Engineer: The site on this bacterial DUF6974 domain-containing protein mixes greasy side chains with acids and bases, across helices and strands. How does an antibody Fv satisfy both kinds of chemistry?

The target sequence: MLINITIQTFISQNELELSVSRWDQVKHEHMPKLHNLGLERYTTSRIWNQKEKHQLAHIFEYKDQNSMEACLPIWGSIEKLWREKITNKTQSFRGVQIDCLDAADTDG

The starting Fv: VH: QVQLVQSGAEVKKPGSSVKVSCKVSGGTSKYFSINWVRQAPGQGLEWMGRIIYENLTTNYAQKFQGRVTITADESTSTAYMELSSLRSEDTAVYYCARASPVDNFEIWGQGTMVTVSS VL: DIQMTQSPSSLSASVGDRVTITCQASQDIYYYVNWYQHKPGKAPNLLISDADDLHTGVPSRFSGSGSGTHFTFTISSLQPEDIATYYCQHYGYGGTYTFGQGTKLEIK

Folding the sequences together gives this model.
């Protein structure tokens, strides 16, 4: 499992909320293809403890490197569309999952 | 310290093959790839292909498809690049480079000079 | 495969000059471009990732910009130690990578 954590920074809270709303409107058009290519999970959160910043955290879990690479054109096209209307910057942190402890795993 | 150590220089005749090794010392992970990049005299860097240790998946530049074969032995942390049907224009320094997924080439081998002459 | 066309192939400039190198991709590659510095006898050194992200420890006189098919690399004030060949590189699509042909930079 490969993990990408992307911090997305907006110029204002209003632009952040517009981005959240816009994704909510279009996500159903993209997610099936991304899942088919090997995106296992996508989590988005608002970041609350960075004063004077307007940030989202995006957590991507990919099956493997080939899956991550296959998804890049789709994410690139989405980001291009976002840049046309919403000012933002991103920073990505990429790693490998070395452990995952899930509450359901304690049932066994 | 992670280091990539390549096999020594080779002199080959046109039409023959060369196989260059690249050993990763100081640790490895199934998620790394070994990439092969060459530089002919007076020319730029040219990516040839790669192999991913996790599943031995290979990708080749179109220019080298059919002439290059990249393999790896995860148990010895060694990758190999074999280039066949050598021509004089294949004279170059051949580098291996390690990359993490969707990342840059952070660690490079010392290079292997391959000379193709009649 | 994606082709990366770099311009110029070589240039000479004086210490203190602003230097600009461009890279053109054969198709839309969004922001998936790195810039490397290569000095004879040494491994290539990453300067810029993802079109405009300055790599840790790289002097601030180096910068990158662009998206889509056109990318620019800039040295704001050329220093003697900047004599090298500079490469753009596309990464990520279909597991292939492409270097530009390089720009040899010399000091007058």
């Amino acid at each position: 499992m490969l993990i990408n954590i992307t911090i997305q920074t907006f110029i204002s809270q209003n632009e952040l909320e517009l981005s959240v709303s816009r994704w909510d409107q279009v996500k159903h058009e993209h997610m099936p293809k991304l899942h088919n290519l090997g995106l296992e999970r996508y989590t988005t959160s608002r970041i609350w403890n960075q004063k004077e910043k307007h940030q989202l955290a995006h957590i991507f879990e990919y099956k493997d490197q080939n899956s991550m690479e296959a998804c890049l054109p789709i994410w690139g096209s989405i980001e291009k569309l976002w840049r046309e209307k919403i000012t933002n910057k991103t920073q990505s942190f990429r790693g490998v999952q070395i452990d995952c402890l899930d509450a359901a795993d304690t049932d066994g | 310290q992670v280091q990539l150590v390549q096999s020594g220089a080779e002199v080959k005749k046109p039409g023959s093959s060369v196989k260059v090794s690249c050993k990763v010392s100081g640790g490895t992970s199934k998620y790394f790839s070994i990439n092969w990049v060459r530089q002919a005299p007076g020319q730029g860097l040219e990516w040839m292909g790669r192999i991913i240790y996790e599943n031995l998946t290979t990708n080749y530049a179109q220019k080298f498809q059919g002439r290059v074969t990249i393999t790896a032995d995860e148990s010895t942390s060694t990758a190999y690049m074999e280039l066949s049907s050598l021509r004089s224009e294949d004279t170059a320094v051949y580098y291996c480079a390690r990359a993490s997924p969707v990342d840059n080439f952070e660690i490079w081998g010392q290079g292997t000079m391959v000379t193709v002459s009649s | 495969d994606i082709q990366m066309t770099q311009s110029p192939s070589s240039l000479s400039a004086s210490v203190g000059d602003r230097v600009t190198i461009t890279c053109q991709a054969s198709q839309d590659i969004y922001y998936y471009v790195n810039w490397y510095q290569h000095k004879p006898g040494k491994a290539p050194n990453l300067l810029i990732s993802d079109a405009d992200d300055l790599h840790t420890g790289v002097p601030s006189r180096f910068s990158g910009s662009g998206s889509g098919t056109h990318f620019t690399f800039t040295i704001s004030s050329l220093q003697p130690e900047d004599i090298a060949t500079y490469y753009c590189q596309h990464y990520g699509y279909g597991g292939t990578y492409t270097f530009g042909q390089g720009t040899k930079l010399e000091i007058k």

Analyst: Every structure, gain and loss here is a computational estimate rather than a measurement. Numbering runs sequentially along each chain, without an antibody scheme, and residues lacking a VH or VL label are the target's.

Engineer: With VL D50Y/Y93W, is binding tightened or loosened?

Analyst: Greatly loosened, by the look of the prediction. VL Asp50 in CDR-L2 grazes Arg94, and VL Tyr93 in CDR-L3 rests on Pro73. The variant has no reliable pose, so lost charge and added bulk are only suspects.

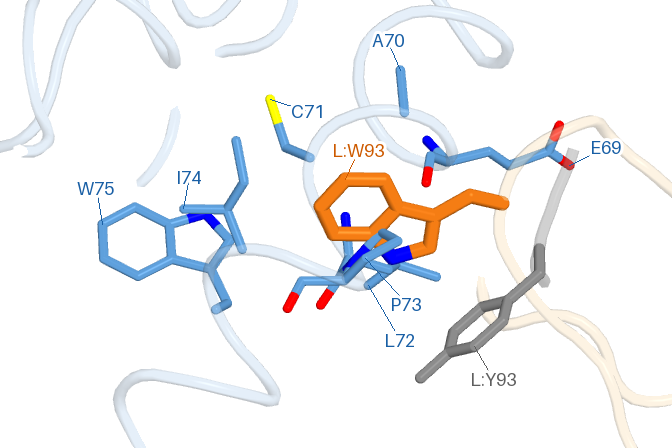
VL Y93W near Leu72 and Pro73, overlaid on the earlier pose, with the old side chain gray, the new orange and target residues blue. Here and below, any dashes link polar atoms that lie close in one sampled model; the description keeps to bonds found in a majority of the models.

Engineer: Would VH Y31M/VL G92V bind weaker or stronger?

Analyst: Much weaker, the prediction says. VH Tyr31 in CDR-H1 covers Val96, while VL Gly92 skims Glu69 and Leu72. Valine may crowd that loop, but no dependable pose emerges to show it.

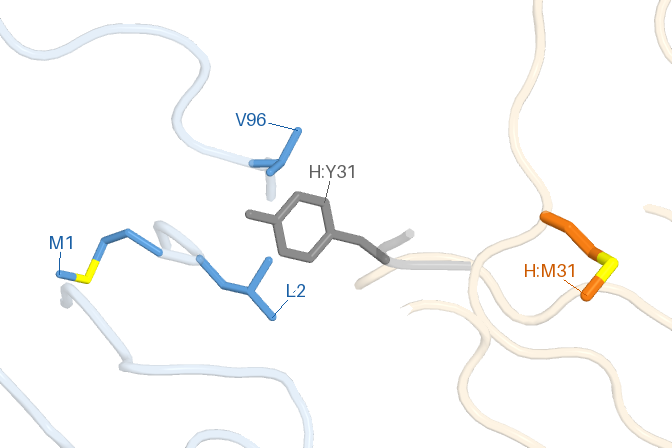
VH Y31M near Leu2 and Val96, overlaid on the earlier pose.

Engineer: If the design acquires VH P101E/VL Y91S, which way does binding move?

Analyst: Sharply downward, as modelled, with no credible pose. VH Pro101 in CDR-H3 sits against Leu2 and Gln65, and VL Tyr91 brushes Arg94. Charge beside a leucine could be costly, as could losing the ring.

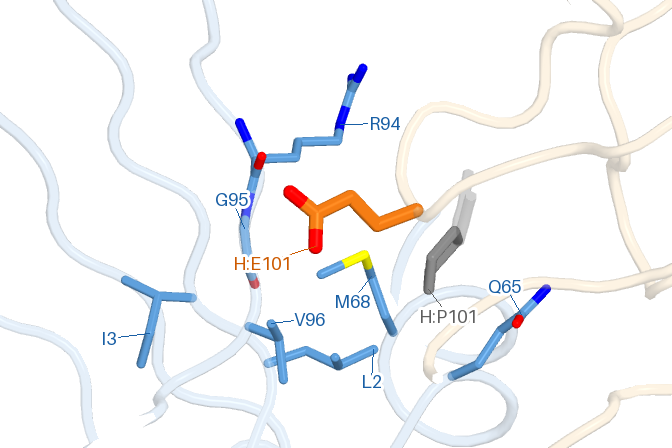
VH P101E near Leu2 and Gln65, overlaid on the earlier pose.

Engineer: Rate VH V102I/VL Y30M: helps, hurts or neutral?

Analyst: It helps predicted binding, and becomes the best design so far. VH Ile102 keeps valine's contacts with Met68 and Arg94, including the backbone hydrogen bond, and trades Leu72 for Gln65 and Glu69. In CDR-L1, VL Tyr30 lies on Gly76 and Ser77, whereas methionine reaches Trp75, Gly76 and Glu79. Both may fit the helical surface better. VL Tyr91 and VL Tyr93 also gain hydrogen bonds, though VL Asp28 loses its salt bridge to Lys80.

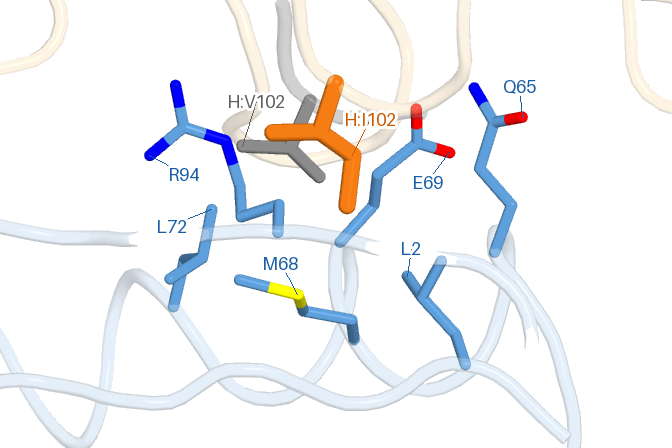
VH V102I among Gln65, Met68, Glu69 and Arg94.

Engineer: For VL D28W/Y31K, what is the direction of any change?

Analyst: Upward: computed binding improves, and both mutations carry forward. VL Asp28, by now paired with Arg83, becomes a tryptophan that spreads over Gly76, Lys80 and Arg83 and hydrogen-bonds to Glu79. VL residue 31 swaps a hydrogen bond with Ser92 for one with Thr90's backbone. Broad packing plausibly outweighs an exposed salt bridge, though the credit can't be divided.

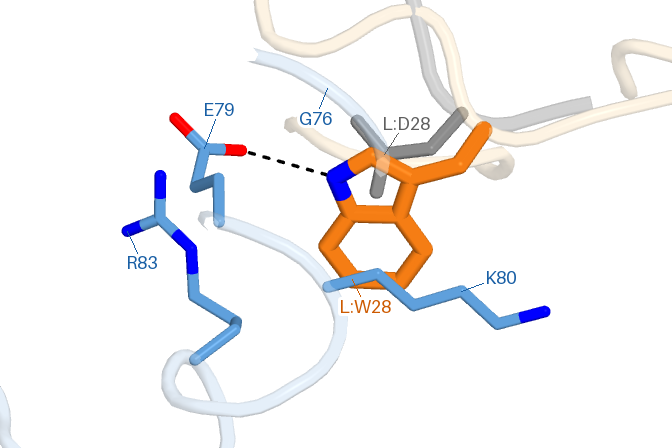
VL D28W beside Gly76, Glu79, Lys80 and Arg83.

Engineer: Does VL W28D/K31R tighten or loosen the hold?

Analyst: It loosens it greatly in the prediction, leaving no trustworthy pose. The tryptophan's packing is removed, and arginine may not reproduce the lysine's bond to Thr90.

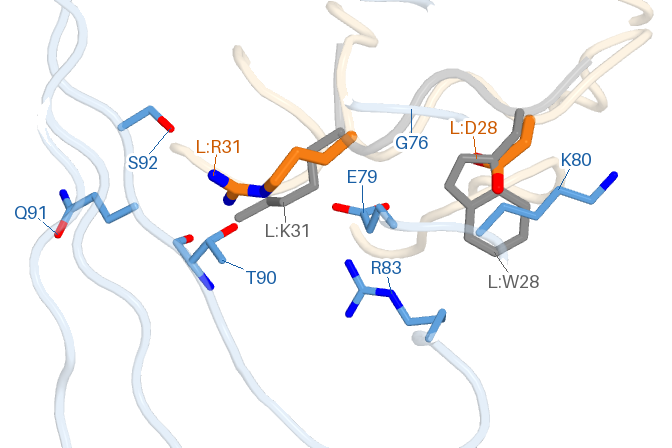
VL W28D/K31R near Glu79, Arg83 and Thr90, overlaid on the earlier pose.

Engineer: Would VL W28D/M30Y bind weaker than the best design so far, or stronger?

Analyst: Far weaker, the model suggests. VL Asp28 pairs with Arg83 and touches Lys80, but lacks the ring's contacts with Gly76 and Glu79. VL Tyr30 misses Leu72 and Trp75, which methionine reaches here. Polar contacts gained elsewhere apparently can't replace that packing.

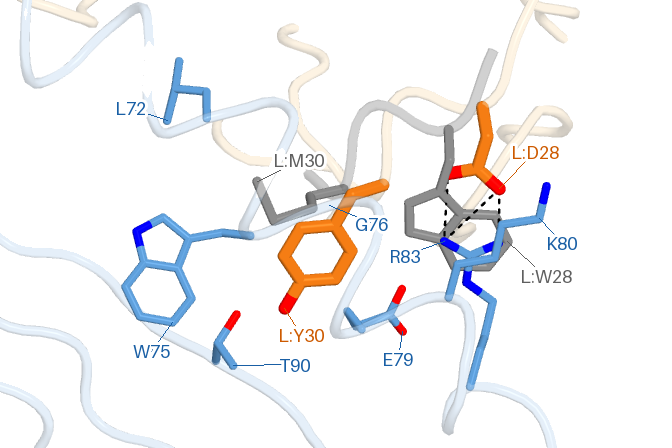
VL W28D/M30Y near Trp75, Gly76, Glu79 and Arg83.

Engineer: Suppose it acquires VL Y32R/Y93R. Where does binding go?

Analyst: Steeply downward, by prediction, and the pose is uncertain. Both tyrosines lie on Leu72, and VL Tyr93 also covers Pro73. That nonpolar patch probably suits rings better than charges.

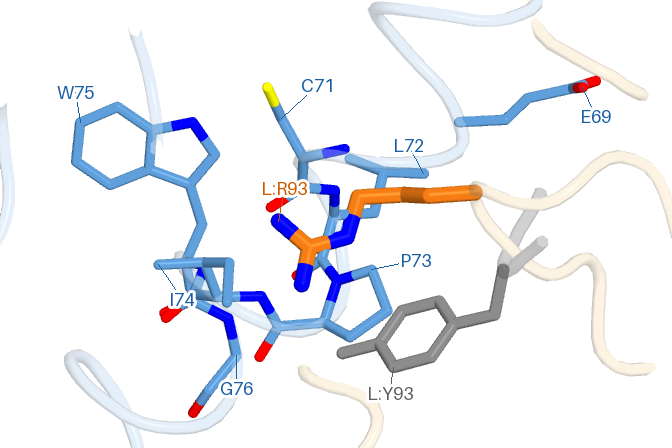
VL Y93R near Leu72 and Pro73, overlaid on the earlier pose.

Engineer: How does VH T57K/VL W28D rate?

Analyst: It hurts predicted binding. VH residue 57, in CDR-H2, only grazes Asn66 either way. VL Asp28 regains Arg83 but gives up the ring's packing and puts negative charge near Glu79, making it the likelier cause.

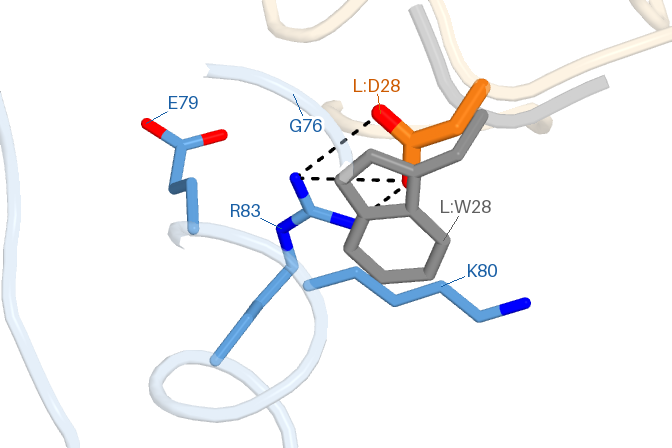
VL W28D beside Glu79 and Arg83.

Engineer: Which direction for VH I102S/VL W28Y?

Analyst: Downward: modelled binding deteriorates badly, and the pose shifts. VH Ser102 keeps none of isoleucine's hold on Met68, Glu69 and Arg94. VL Tyr28 preserves the tryptophan's contacts except Arg83, so I suspect the small, polar serine more.

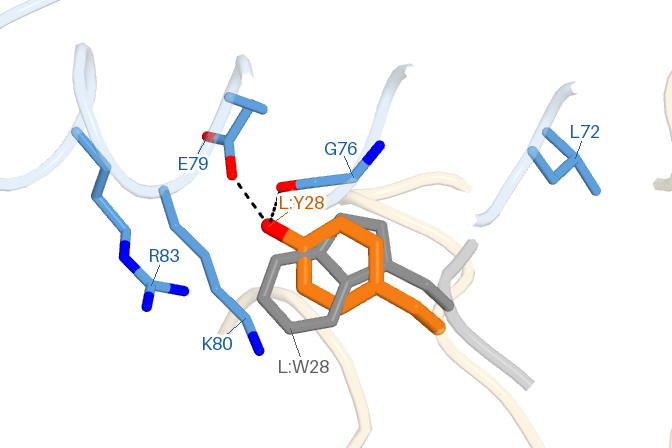
VL W28Y near Gly76, Glu79 and Lys80, with the old binder overlaid on the new pose.

Engineer: With VH Y31G/VL G95K, tighter or looser?

Analyst: Looser, going by the prediction. VH Gly31 has no side chain to cover Val96. In CDR-L3, VL Gly95 skims Glu69, while lysine lies against both Glu69 and Asn66 without forming a salt bridge. That seemingly fails to make up for the ring.

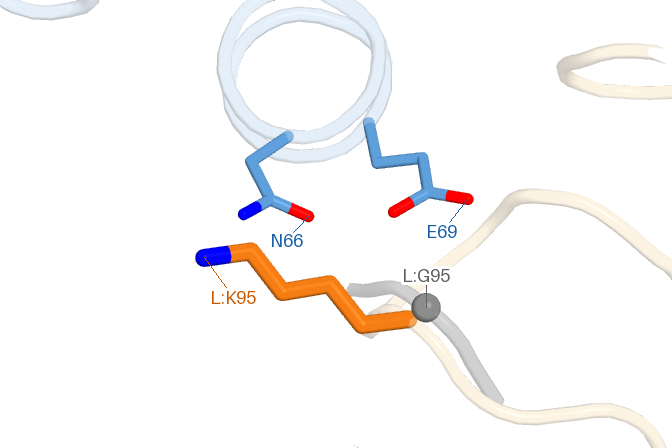
VL G95K beside Asn66 and Glu69.

Engineer: Would VL W28D/G95P be weaker or stronger?

Analyst: Much weaker is the expectation, with no convincing pose. The tryptophan's packing goes, and proline may restrict a backbone that glycine leaves flexible near Glu69.

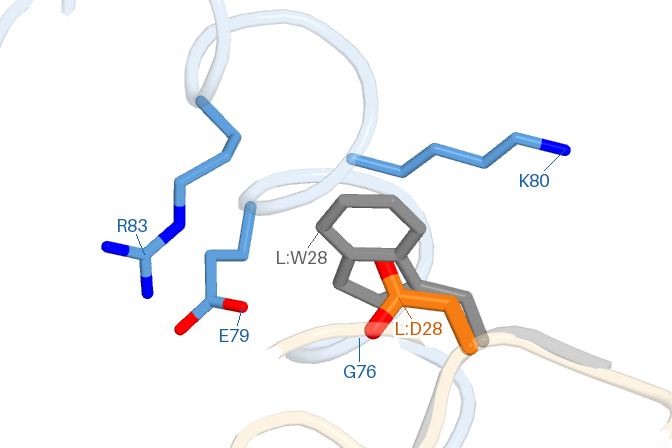
VL W28D near Glu79, Lys80 and Arg83, overlaid on the earlier pose.

Engineer: If the best design so far acquires VH T57K/D103S, which way does binding move?

Analyst: Upward, the model indicates, and both mutations are kept. Their own contacts don't explain it: VH Lys57 still just brushes Asn66, and VH residue 103 in CDR-H3 makes no lasting contact before or after. VL Tyr32, however, gains packing and a hydrogen bond with Arg94, so the effect may be indirect.

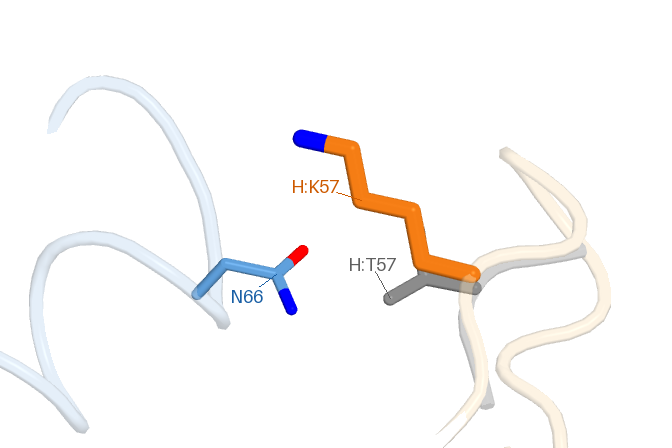
VH T57K beside Asn66.

Engineer: Rate VH I52L/L56G.

Analyst: Roughly neutral for predicted binding, so it isn't adopted. In CDR-H2, leucine meets Gln65 as isoleucine does, and VH residue 56 has no stable contact either way. VL Tyr32 loses Arg94 without evident cost, which cautions against crediting that contact for the previous gain.

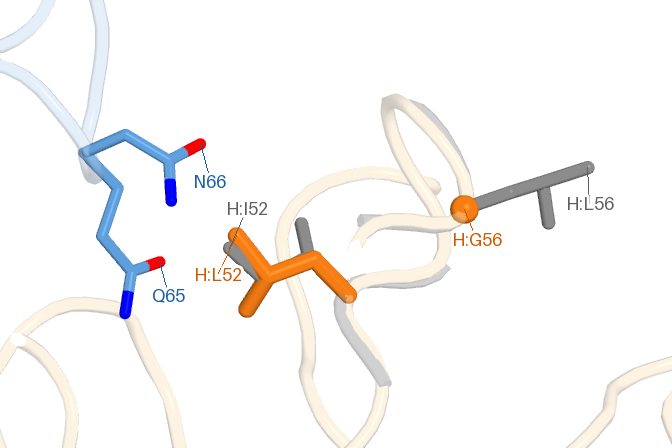
VH I52L/L56G near Gln65 and Asn66.

Engineer: And the direction for VH K57D/VL D50Q?

Analyst: Downward: computed binding deteriorates sharply. VH Asp57 gains packing and a hydrogen bond with Asn66, but VL Gln50 exchanges aspartate's salt bridge with Arg94 for a hydrogen bond to Ser92's backbone. The pose shifts, and VL Tyr32 leaves Arg94 too. Losing that arginine's charged partner is a plausible cause.

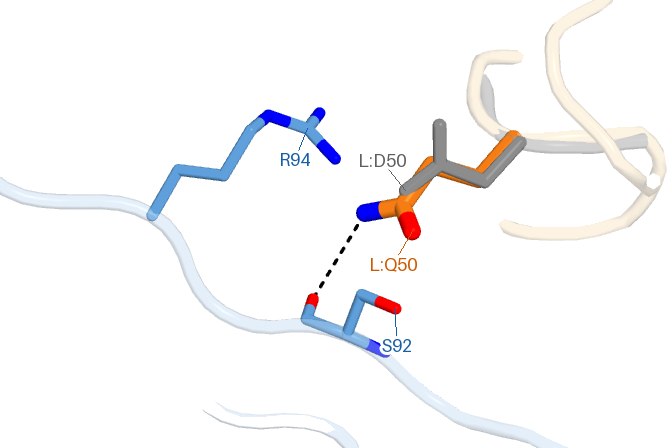
VL D50Q beside Ser92 and Arg94.

Engineer: Which design comes out best overall?

Analyst: The one carrying VH T57K/V102I/D103S and VL D28W/Y30M/Y31K. It is predicted to bind far better than the start, and its modelled interface is well defined.

Its sequence: VH: QVQLVQSGAEVKKPGSSVKVSCKVSGGTSKYFSINWVRQAPGQGLEWMGRIIYENLKTNYAQKFQGRVTITADESTSTAYMELSSLRSEDTAVYYCARASPISNFEIWGQGTMVTVSS VL: DIQMTQSPSSLSASVGDRVTITCQASQWIMKYVNWYQHKPGKAPNLLISDADDLHTGVPSRFSGSGSGTHFTFTISSLQPEDIATYYCQHYGYGGTYTFGQGTKLEIK

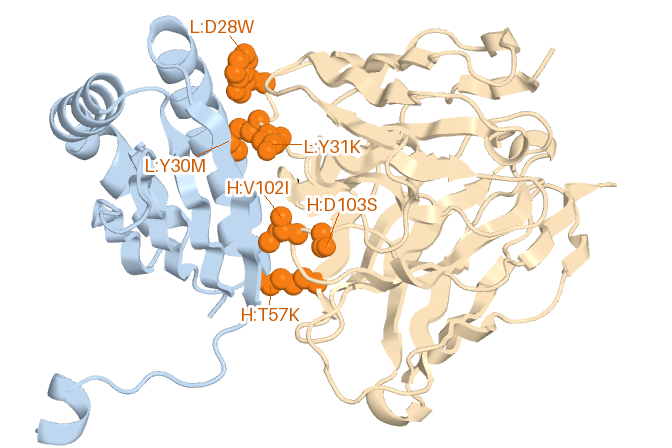
The whole final complex, with the target pale blue, the binder pale orange and side chains that differ from the start as orange spheres.

Engineer: So what does this target want from a binder?

Analyst: Every trial pairs two mutations, so single positions are inferences. The predictions favor broad packing on the helical surface: branched, nonpolar VH Ile102 against Met68, flexible VL Met30 against Trp75, and the large ring of VL Trp28 across Gly76, Lys80 and Arg83. They favor keeping VL Tyr32 and VL Tyr93 over Leu72 and Pro73, VH Tyr31 on Val96, and VH Pro101 on Leu2.

Among polar contacts, Arg94 is a hub, met by VL Asp50, two VL tyrosines and the backbone of VH Ile102. VL Lys31 bonds to Thr90, while VH Arg50 and VH Asn55, never varied, engage Glu69 and Asn66. The predictions disfavor an acid at VL 28, charges against the nonpolar patches, shrinking the packing side chains, and removing the acid beside Arg94.